The nanobody covered a mostly helical patch on its target, a metal-dependent hydrolase of the endonuclease/exonuclease/phosphatase family from Rhodospirillales. The patch had a hydrophobic centre, with an acidic helix along one edge and basic loop residues along another. Every structure and binding outcome here was computed, and nothing was measured.

Target sequence: MTAPLKVISWNLWHRGGAVVGDLADLVEAERPDLLLMQEAKQPLESLVHFVGGTLHWQPMQRRVYGLAAWSPHDVESPYSVPLPVSPFPLRVPPRLAQLLFLDGIAFANVHLSHGQILNRRQLLAVAHATEGPTVIIGDCNAIGAIRIPDFVEVGPRSATHRLQTRLDRCLVRFLSCSGSRVLARGPSDHHPIEVLIEPKPRTTDRAAGAAPRHRATGSKVSVD

Starting nanobody: QLQLVESGGGLVQAGGSMRLSCAASGTGDIYLVGWHRQAPGKQRELVARITRRRIYYDDSVKGRFTISRDNTKNTVYLQMNSLKVEDTAVYYCAAFAFIDDNRDNEAFYWGQGTQVTVSS

This is the structural model for those sequences.
């Protein structure tokens, strides 16, 4: 494959935001290799009846929503990565990251906590869940620059939320990003973000196409 | 609750035309509608899809089939022209709708199907 992988991330806004028809339109218009969604809820898995491909939905504890991944490619069931918890776990349910593999690259779909110390700890936990070429992408709820060892922040620099903040981020390890943009917001309070990831690792001798398999600590969830 | 009722199927000669209808009973608007078909021994496949903004056709039917919507009747149509024997299948309507006009309460429905038989 000589073309970059097109990866789109979108927080759908589970309360009246983006619905399955908006996702079908986005897939048709943009034809991504991977669409990663936060605040996704059922009946989202019925999307495949209209756009084909594979869809994996993964609920978050004590929430009506969770994480979802769609691809036109045959993508295996993702792993769950449990994230560091709030000091108030009875009031703030734990979060997880969704970790999946395509073309030997680990993709971590994230919807991080609002606290800036906590969401950085959560990013570190995701970074340590894989060893090879990795993309961390999603709603990071981050303010300011993100600095994680071995990762470079890529992705669009303009606002990604209706309140003119840049909450949706992308970080890469051992990979290059050849382009990025913020897409039209639609009915969500977040914009989709798009990144173009070069399919070959930038700086490692590890074979392309081998999926990193260790350091994944969560359980797999299938939405089939 | 909402039901999808397909109609318009039957027997037609190759080269002929037929129009299928998918009527939604109940309140509220269907907003994403697709026509699927399942030939004997094959998997169900999407034929055409219509949203509020976009229309899609499978390559096997482009230029021959047209999907359209009549919002006054809450009905979606599939006009099938230049029919071929390989178009023989059970045709199913599928749709997403909002329960009780609540955008937070989305549901997905299949119709019962209508047989289309194209004879040579």
């Amino acid at each position: 494959m000589t073309a970059p992988l097109k990866v789109i991330s979108w927080n759908l806004w589970h309360r009246g935001g983006a619905v399955v028809g908006d996702l079908a339109d986005l897939v048709e218009a943009e034809r991504p290799d991977l669409l990663l969604m936060q605040e996704a809820k059922q009946p989202l898995e019925s999307l495949v009846h209209f756009v084909g491909g594979t869809l994996h939905w993964q609920p978050m504890q004590r929430r009506v929503y969770g994480l979802a991944a769609w691809s036109p490619h045959d993508v295996e069931s993702p792993y769950s990565v449990p994230l560091p918890v709030s000091p108030f776990p009875l009031r703030v349910p734990p979060r997880l990251a969704q970790l999946l593999f395509l073309d030997g690259i680990a993709f971590a779909n994230v919807h991080l906590s609002h606290g800036q110390i906590l969401n950085r700890r959560q990013l570190l936990a995701v970074a340590h869940a894989t060893e090879g070429p990795t993309v961390i992408i999603g709603d990071c709820n981050a303010i300011g620059a993100i600095r994680i060892p071995d990762f470079v922040e890529v992705g669009p620099r303009s606002a990604t939320h209706r309140l003119q903040t840049r909450l949706d981020r992308c970080l890469v390890r051992f990979l290059s990003c050849s382009g990025s943009r913020v897409l039209a917001r639609g009915p969500s309070d977040h914009h989709p973000i798009e990144v173009l990831i070069e399919p070959k690792p930038r700086t490692t001798d590890r074979a392309a196409g081998a999926a990193p398999r260790h350091r994944a600590t969560g359980s797999k969830v299938s939405v089939d | 609750q909402l039901q999808l009722v397909e109609s318009g199927g039957g027997l037609v000669q190759a080269g002929g035309s037929m129009r299928l209808s998918c009527a939604a009973s109940g309140t509220g608007d269907i907003y994403l509608v697709g026509w699927h078909r399942q030939a004997p021994g094959k998997q169900r496949e999407l034929v055409a899809r219509i949203t509020r903004r976009r229309i899609y056709y499978d390559d096997s039917v482009k230029g021959r089939f047209t999907i359209s919507r009549d919002n006054t009747k809450n009905t979606v149509y599939l006009q099938m022209n230049s029919l071929k024997v390989e178009d023989t299948a059970v045709y199913y309507c599928a749709a997403f709708a909002f329960i009780d006009d609540n955008r937070d309460n989305e549901a997905f429905y299949w119709g019962q199907g209508t047989q289309v038989t194209v004879s040579s």

Residues are numbered sequentially along each chain, without an antibody scheme. Target F50 lay at the centre, surrounded by binder L32, L46, R49, A94, F96 and F108. Next to it, target H49 met binder H36, F108 and W110. On the acidic edge, CDR2 residue R49 formed a salt bridge with target E28, and T51 hydrogen-bonded to target D25. CDR3 reached across to target R15, G16 and K41.

## Candidate 1: positions 53 and 54

The swaps R53->Q and R54->K altered neighbouring arginines in CDR2. R53 had only grazed target D25, while R54 lay along target D25, E28 and A29. Computed binding was essentially unchanged, and the starting design remained the incumbent. Q53 found no lasting partner and K54 kept only D25, which suggested that the arginine's longer reach along the helix was dispensable.

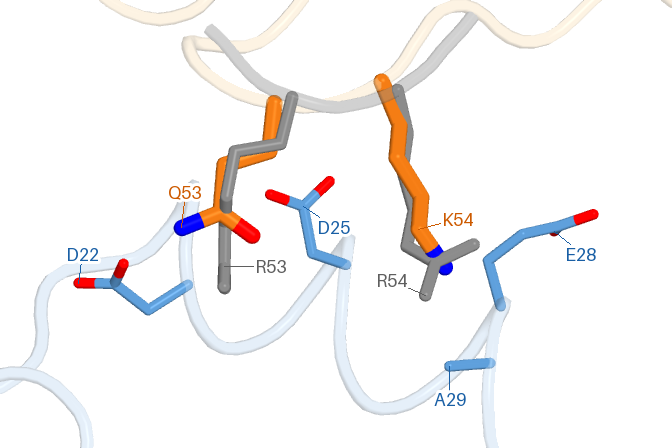
Binder R53->Q and R54->K, with old side chains in gray, new ones in orange, and target D22, D25, E28 and A29 in blue. The close-ups each come from a single predicted structure, whose polar contacts are dashed; only those that persist from model to model count as bonds in the text.

## Candidate 2: positions 32 and 54

L32->M changed a CDR1 leucine resting on target V20 and F50, and R54->H replaced the arginine on the acidic helix. The candidate was expected to bind about as well as the incumbent, which stayed. M32 additionally reached target G21 and A24, H54 hydrogen-bonded to target D25, and binder Y31 gained a hydrogen bond to the V20 backbone. These additions brought no evident net benefit.

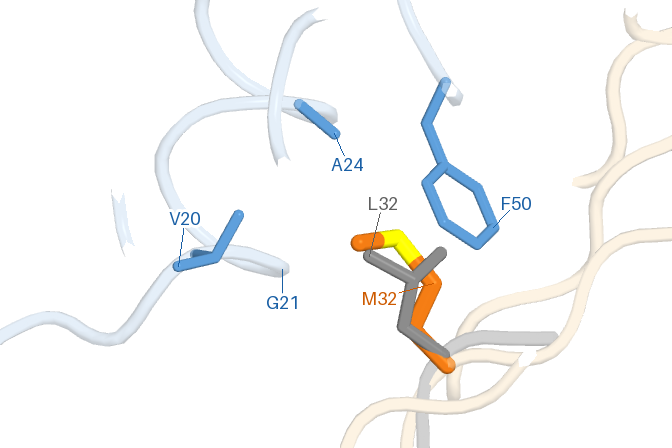
Binder L32->M beside target V20, G21, A24 and F50.

## Candidate 3: position 106

E106->S shortened a CDR3 glutamate that lay against target V19 and P43. Computed binding went down, and the swap was dropped. Serine only brushed P43, while binder F96 lost target S46 and picked up V19. In this background, the longer side chain may have helped to seat the neighbouring part of CDR3.

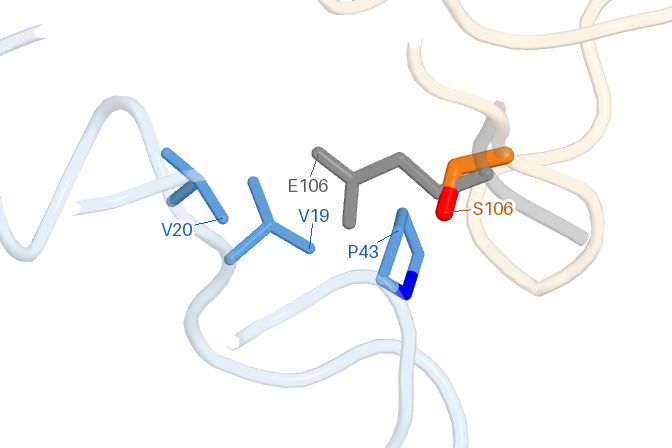
Binder E106->S with target V19, V20 and P43.

## Candidate 4: position 96

F96->Y added a hydroxyl to the CDR3 ring nestled among target V20, P43, S46 and F50. This was expected to be a far weaker binder and was set aside. The complex could not be modelled reliably, so there were no new contacts to read. A plausible explanation was that this snug, largely nonpolar site had no room for a polar extension of the ring.

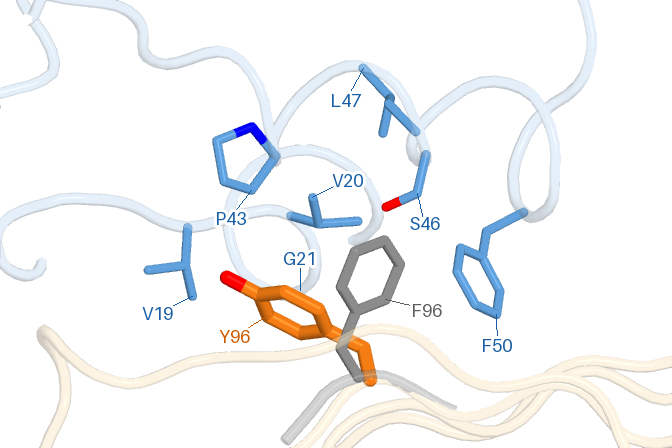
Binder F96->Y among target residues including V20, P43, S46 and F50.

## Candidate 5: positions 54 and 95

R54->P in CDR2 came with A95->Y in CDR3. The arginine had rested on target D25, E28 and A29, and the alanine had just reached target F50. Computed binding fell sharply, leaving the incumbent in place. No dependable binding arrangement emerged. Proline could have distorted CDR2, or tyrosine could have crowded the base of CDR3, but the pair did not separate these possibilities.

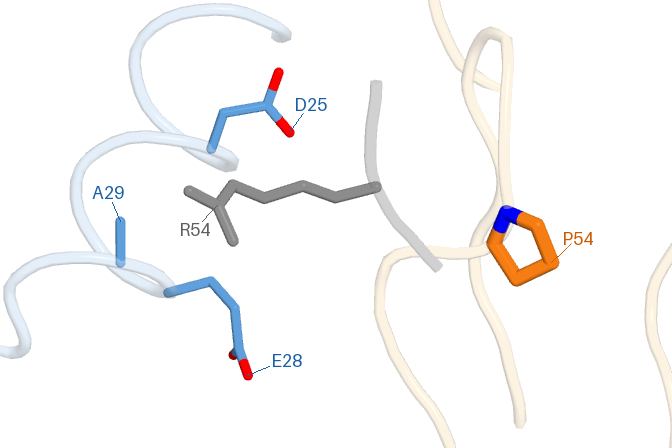
Binder R54->P, overlaid on the incumbent's pose, with target D25, E28 and A29.

## Candidate 6: position 34

G34->M put a long side chain on a CDR1 glycine that had made marginal contact with target F50. The result was expected to be a much weaker binder, so glycine stayed. The nanobody's placement on the target became uncertain. Probably the absence of a side chain had left space for F50, a reminder that a lightly touching position need not have room to grow.

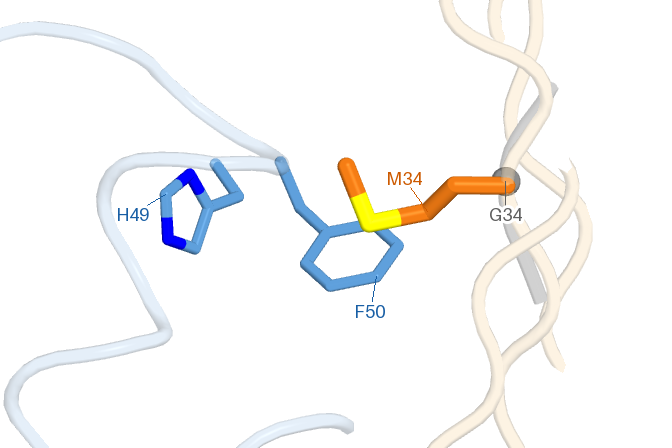
Binder G34->M, superimposed on the incumbent's pose, near target H49 and F50.

## Candidate 7: position 53

R53->N replaced the CDR2 arginine that skimmed target D25. Computed binding held level, and the swap was not adopted. Asparagine made no persistent contact, although binder Y31 gained a hydrogen bond to the backbone of target G21. Like the earlier glutamine, it suggested that position 53 contributed little to the interface.

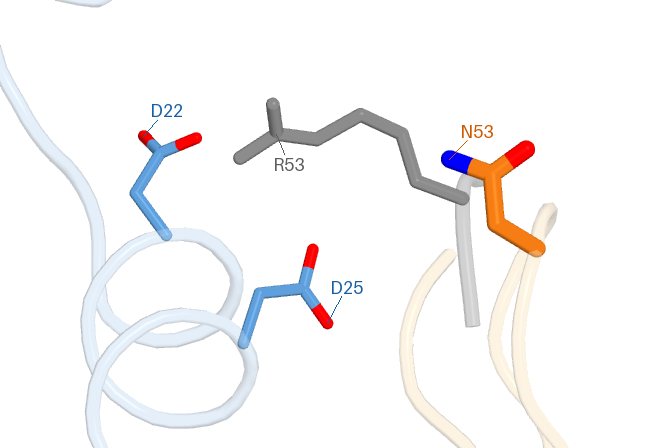
Binder R53->N near target D22 and D25.

## Candidate 8: position 104

D104->K reversed a charge in CDR3. The aspartate had leaned on target R15, hydrogen-bonded to the backbone of target G16, and held target K41 through both a salt bridge and a backbone hydrogen bond. Computed binding went up, and this candidate became the incumbent.

K104 lay against G16 and hydrogen-bonded to its backbone, but the salt bridge was gone. Binder R103 also lost its hydrogen bonds to target G16 and G17, and binder R54 came off target D25, while binder Y31 gained a hydrogen bond to the backbone of target G21. With so much lost, the contacts did not explain the improvement.

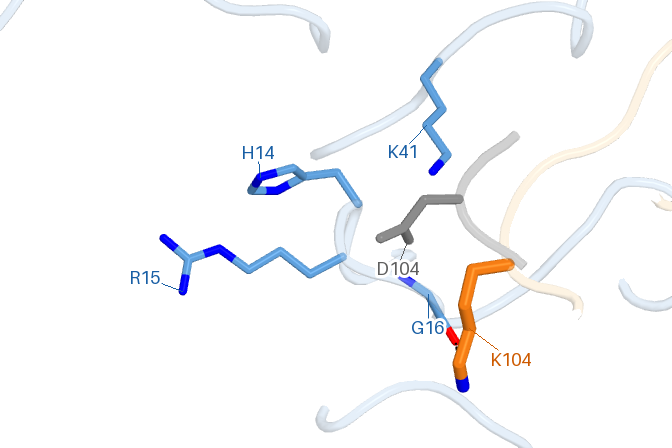
Binder D104->K with target H14, R15, G16 and K41.

## Candidate 9: positions 32 and 56

L32->P and Y56->F were made with K104 in place. In that model L32 rested on target F50, and CDR2 residue Y56 had no regular partner on the target. The pair was expected to give a weaker binder and was discarded. P32 touched target V20, G21 and F50, and F56 grazed target E28, but the nanobody shifted. Binder Y31 lost G21 and binder F96 lost target S46. Proline's constrained backbone may have caused the movement, though neither swap was tried alone.

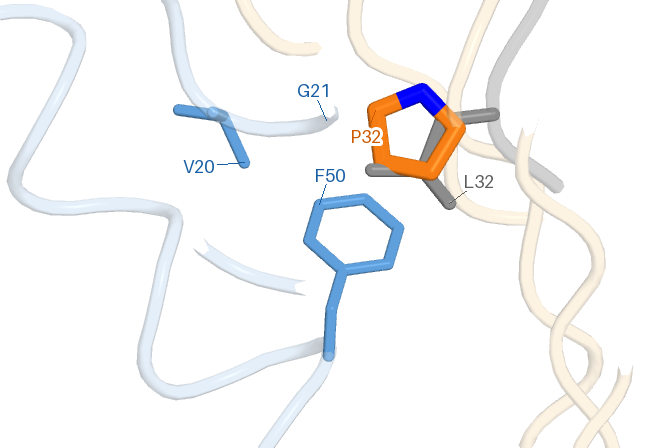
Binder L32->P against target V20, G21 and F50.

## Candidate 10: positions 33 and 106

V33->A in CDR1 was combined with E106->S in CDR3. V33 had scarcely touched target F50, whereas E106 in the incumbent contacted target V19, V20 and P43 and hydrogen-bonded to the V20 backbone. Computed binding rose, and both swaps joined K104 in the new incumbent.

A33 still only skimmed F50, and S106 sat on P43. Elsewhere, binder Y31, L32 and T51 settled against target V20, G21 and D25, respectively, while K104 lost its hydrogen bond to target G16. Since E106->S alone had lowered computed binding in the starting design, either A33 outweighed its cost, or the presence of A33 or K104 changed how serine fitted.

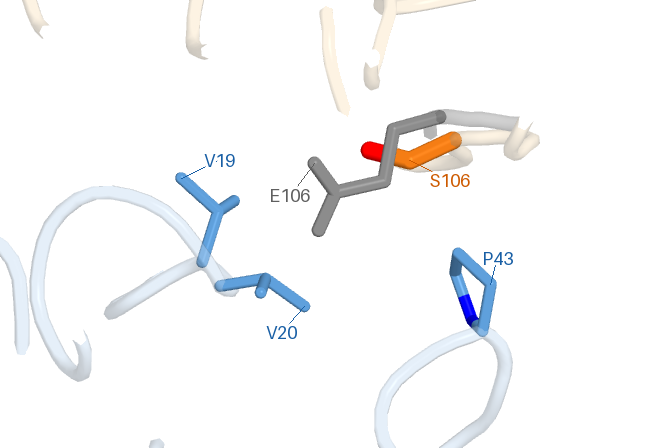
Binder E106->S beside target V19, V20 and P43.

## Candidate 11: position 96

F96->E put an acid in place of the ring contacting target V20, P43, S46 and F50. The candidate was expected to be a weaker binder than the incumbent and went no further. Glutamate kept V20 and hydrogen-bonded to S46, but gave up P43 and F50. Binder Y31, L32 and S106 also lost some packing. The hydrogen bond apparently could not repay the loss of hydrophobic contact and the cost of partly burying a charge.

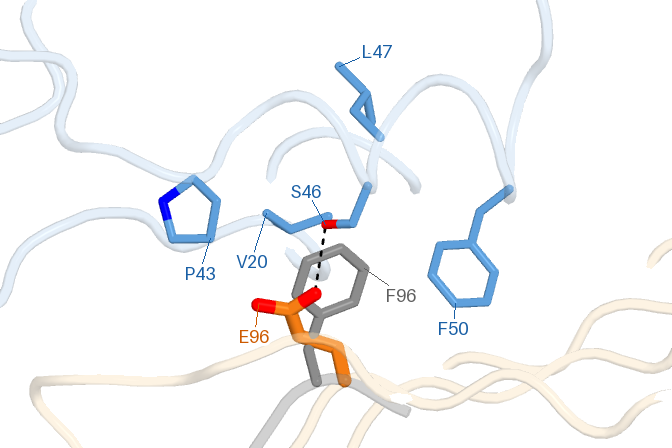
Binder F96->E amid target V20, P43, S46, L47 and F50.

## Candidate 12: positions 94 and 106

A94->Y and S106->R enlarged small CDR3 residues that sat against target F50 and P43, respectively. Computed binding dropped steeply, and neither swap was kept. The prediction gave no trustworthy pose. Tyrosine could well have obstructed the space for F50, although an arginine near target K41 might also have been unfavorable.

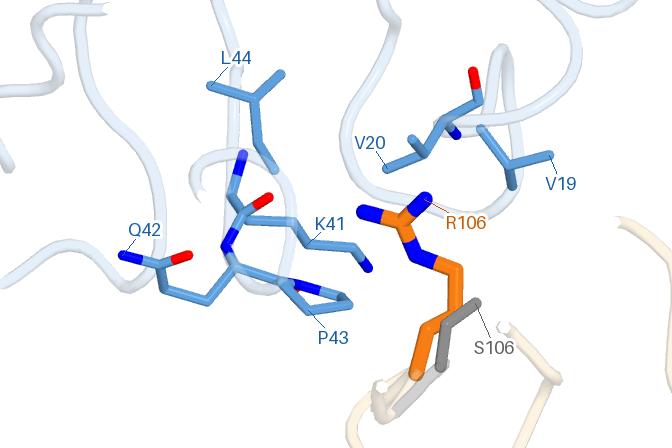
Binder S106->R, placed on the incumbent's pose, with target residues including V19, V20, K41 and P43.

## Candidate 13: position 96

F96->M exchanged the ring lying among target V20, P43, S46 and F50 for a flexible thioether chain. This was expected to be a stronger binder, and it took over as the incumbent, retaining A33, K104 and S106. Methionine kept the same partners, while binder F108 lost contact with P43. No added contact accounted for the gain, but a pliable nonpolar chain may have fitted the site with less strain than a rigid ring.

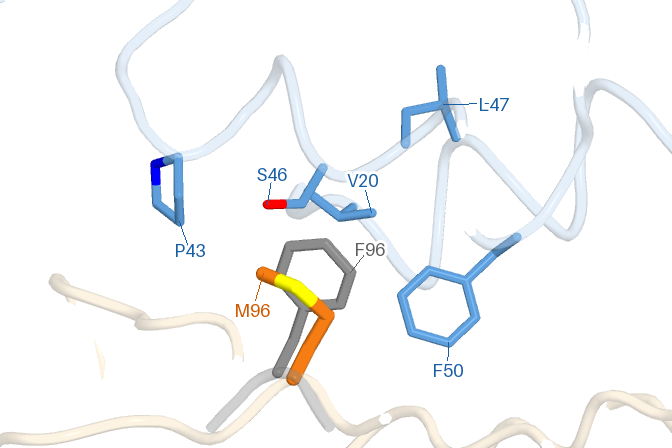
Binder F96->M with target V20, P43, S46, L47 and F50.

## Candidate 14: positions 54 and 105

R54->N replaced the arginine then lying on target D25 and A29, and N105->E changed a CDR3 residue in glancing contact with target K41. There was no appreciable change in computed binding, so the incumbent stood. N54 hydrogen-bonded to D25, and E105 formed a salt bridge with K41. At the rim of the interface, competition from water probably left these polar interactions with little net value.

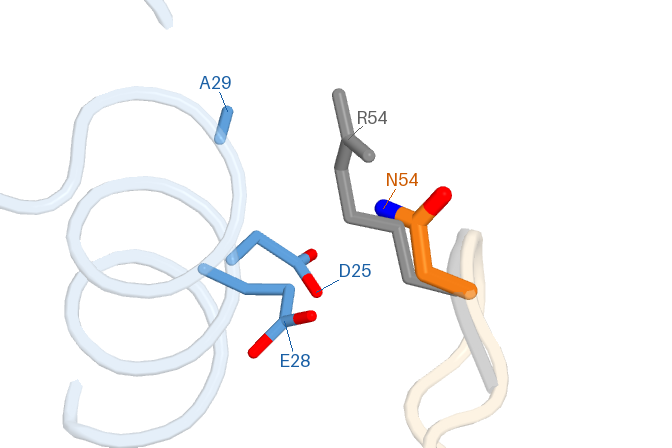
Binder R54->N alongside target D25, E28 and A29.

## Candidate 15: position 96

M96->Y brought an aromatic ring back to where methionine touched target V20, P43, S46 and F50. Computed binding went down by a wide margin, and methionine was retained. As with the earlier tyrosine, no convincing complex was predicted. Because phenylalanine had been accommodated, the likely problem was the hydroxyl's extra length and polarity on a rigid ring.

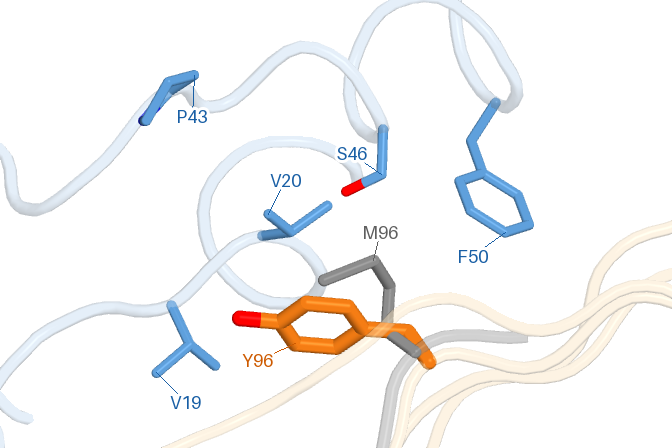
Binder M96->Y among target V19, V20, P43, S46 and F50.

## Candidate 16: positions 51 and 98

T51->H altered the CDR2 threonine that touched and hydrogen-bonded to target D25, while F98->W enlarged the CDR3 ring on target V19. The candidate was expected to be neither a stronger nor a weaker binder and was not carried forward. H51 kept D25 and added a hydrogen bond to the backbone of target G21, and W98 stayed on V19. However, binder Y31 and L32 lost G21 and binder S106 lost target P43, so gains and losses may have cancelled.

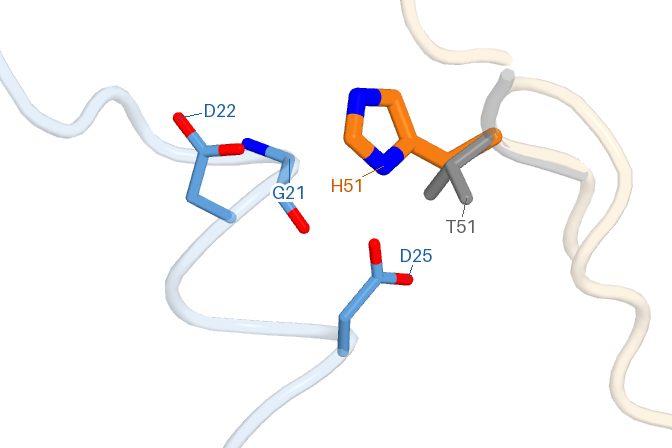
Binder T51->H near target G21, D22 and D25.

## Candidate 17: position 32

L32->F introduced a ring where leucine met target V20, G21 and F50. A far weaker binder was expected, and the incumbent kept its leucine. The bound position could not be established with confidence. Given that methionine had been tolerated here in an earlier pair, phenylalanine was probably too broad and rigid for the space.

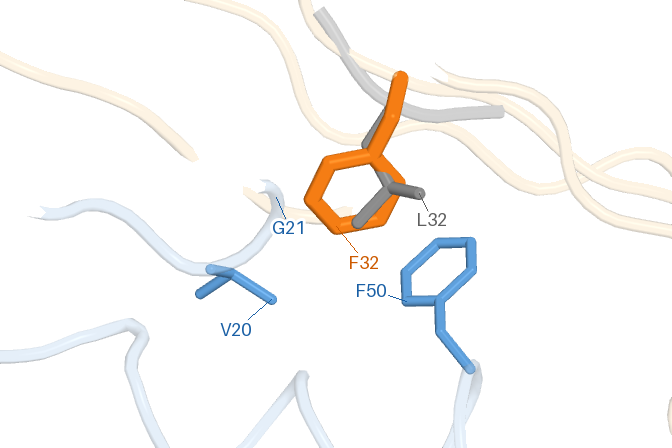
Binder L32->F, overlaid on the incumbent's pose, with target V20, G21 and F50.

## The final design

Candidate 13 was the best overall, carrying V33->A, F96->M, D104->K and E106->S. It was expected to be a far stronger binder than the starting nanobody, and its interface was predicted with confidence.

Final sequence: QLQLVESGGGLVQAGGSMRLSCAASGTGDIYLAGWHRQAPGKQRELVARITRRRIYYDDSVKGRFTISRDNTKNTVYLQMNSLKVEDTAVYYCAAMAFIDDNRKNSAFYWGQGTQVTVSS

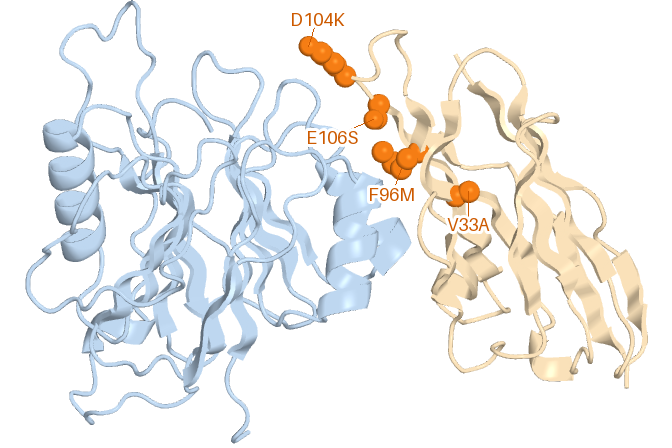
The whole final complex, with the target in pale blue, the binder in pale orange, and side chains that differ from the start as orange spheres.

## What the target wanted

The predictions favored a close, uncrowded hydrophobic fit around target V20, P43 and F50. At binder position 96, methionine did best and phenylalanine was workable, while glutamate and especially tyrosine were residues to avoid. Position 32 suited leucine or methionine, but not phenylalanine. Small residues looked safest at binder 34, 94 and 95 beside F50, though only 34 was changed alone. Prolines at 32 and 54 were suspect, each having appeared in an unfavorable pair.

Around that core, the favored design kept binder Y31 and F98 on target V19, L46 on target F50, and H36, F108 and W110 at target H49. Binder R49 and T51 supplied polar partners for target E28 and D25. Most of these positions were never varied, so their importance was inferred from contacts.

At the edges, the predictions favored lysine over aspartate at binder 104, and serine at 106 only in the company of A33 and K104. Binder 53 and 54 accepted several polar side chains, and candidates with extra hydrogen bonds or a salt bridge at the rim generally gained little in computed binding. The most consistent preference was for nonpolar side chains of suitable size and flexibility around target F50.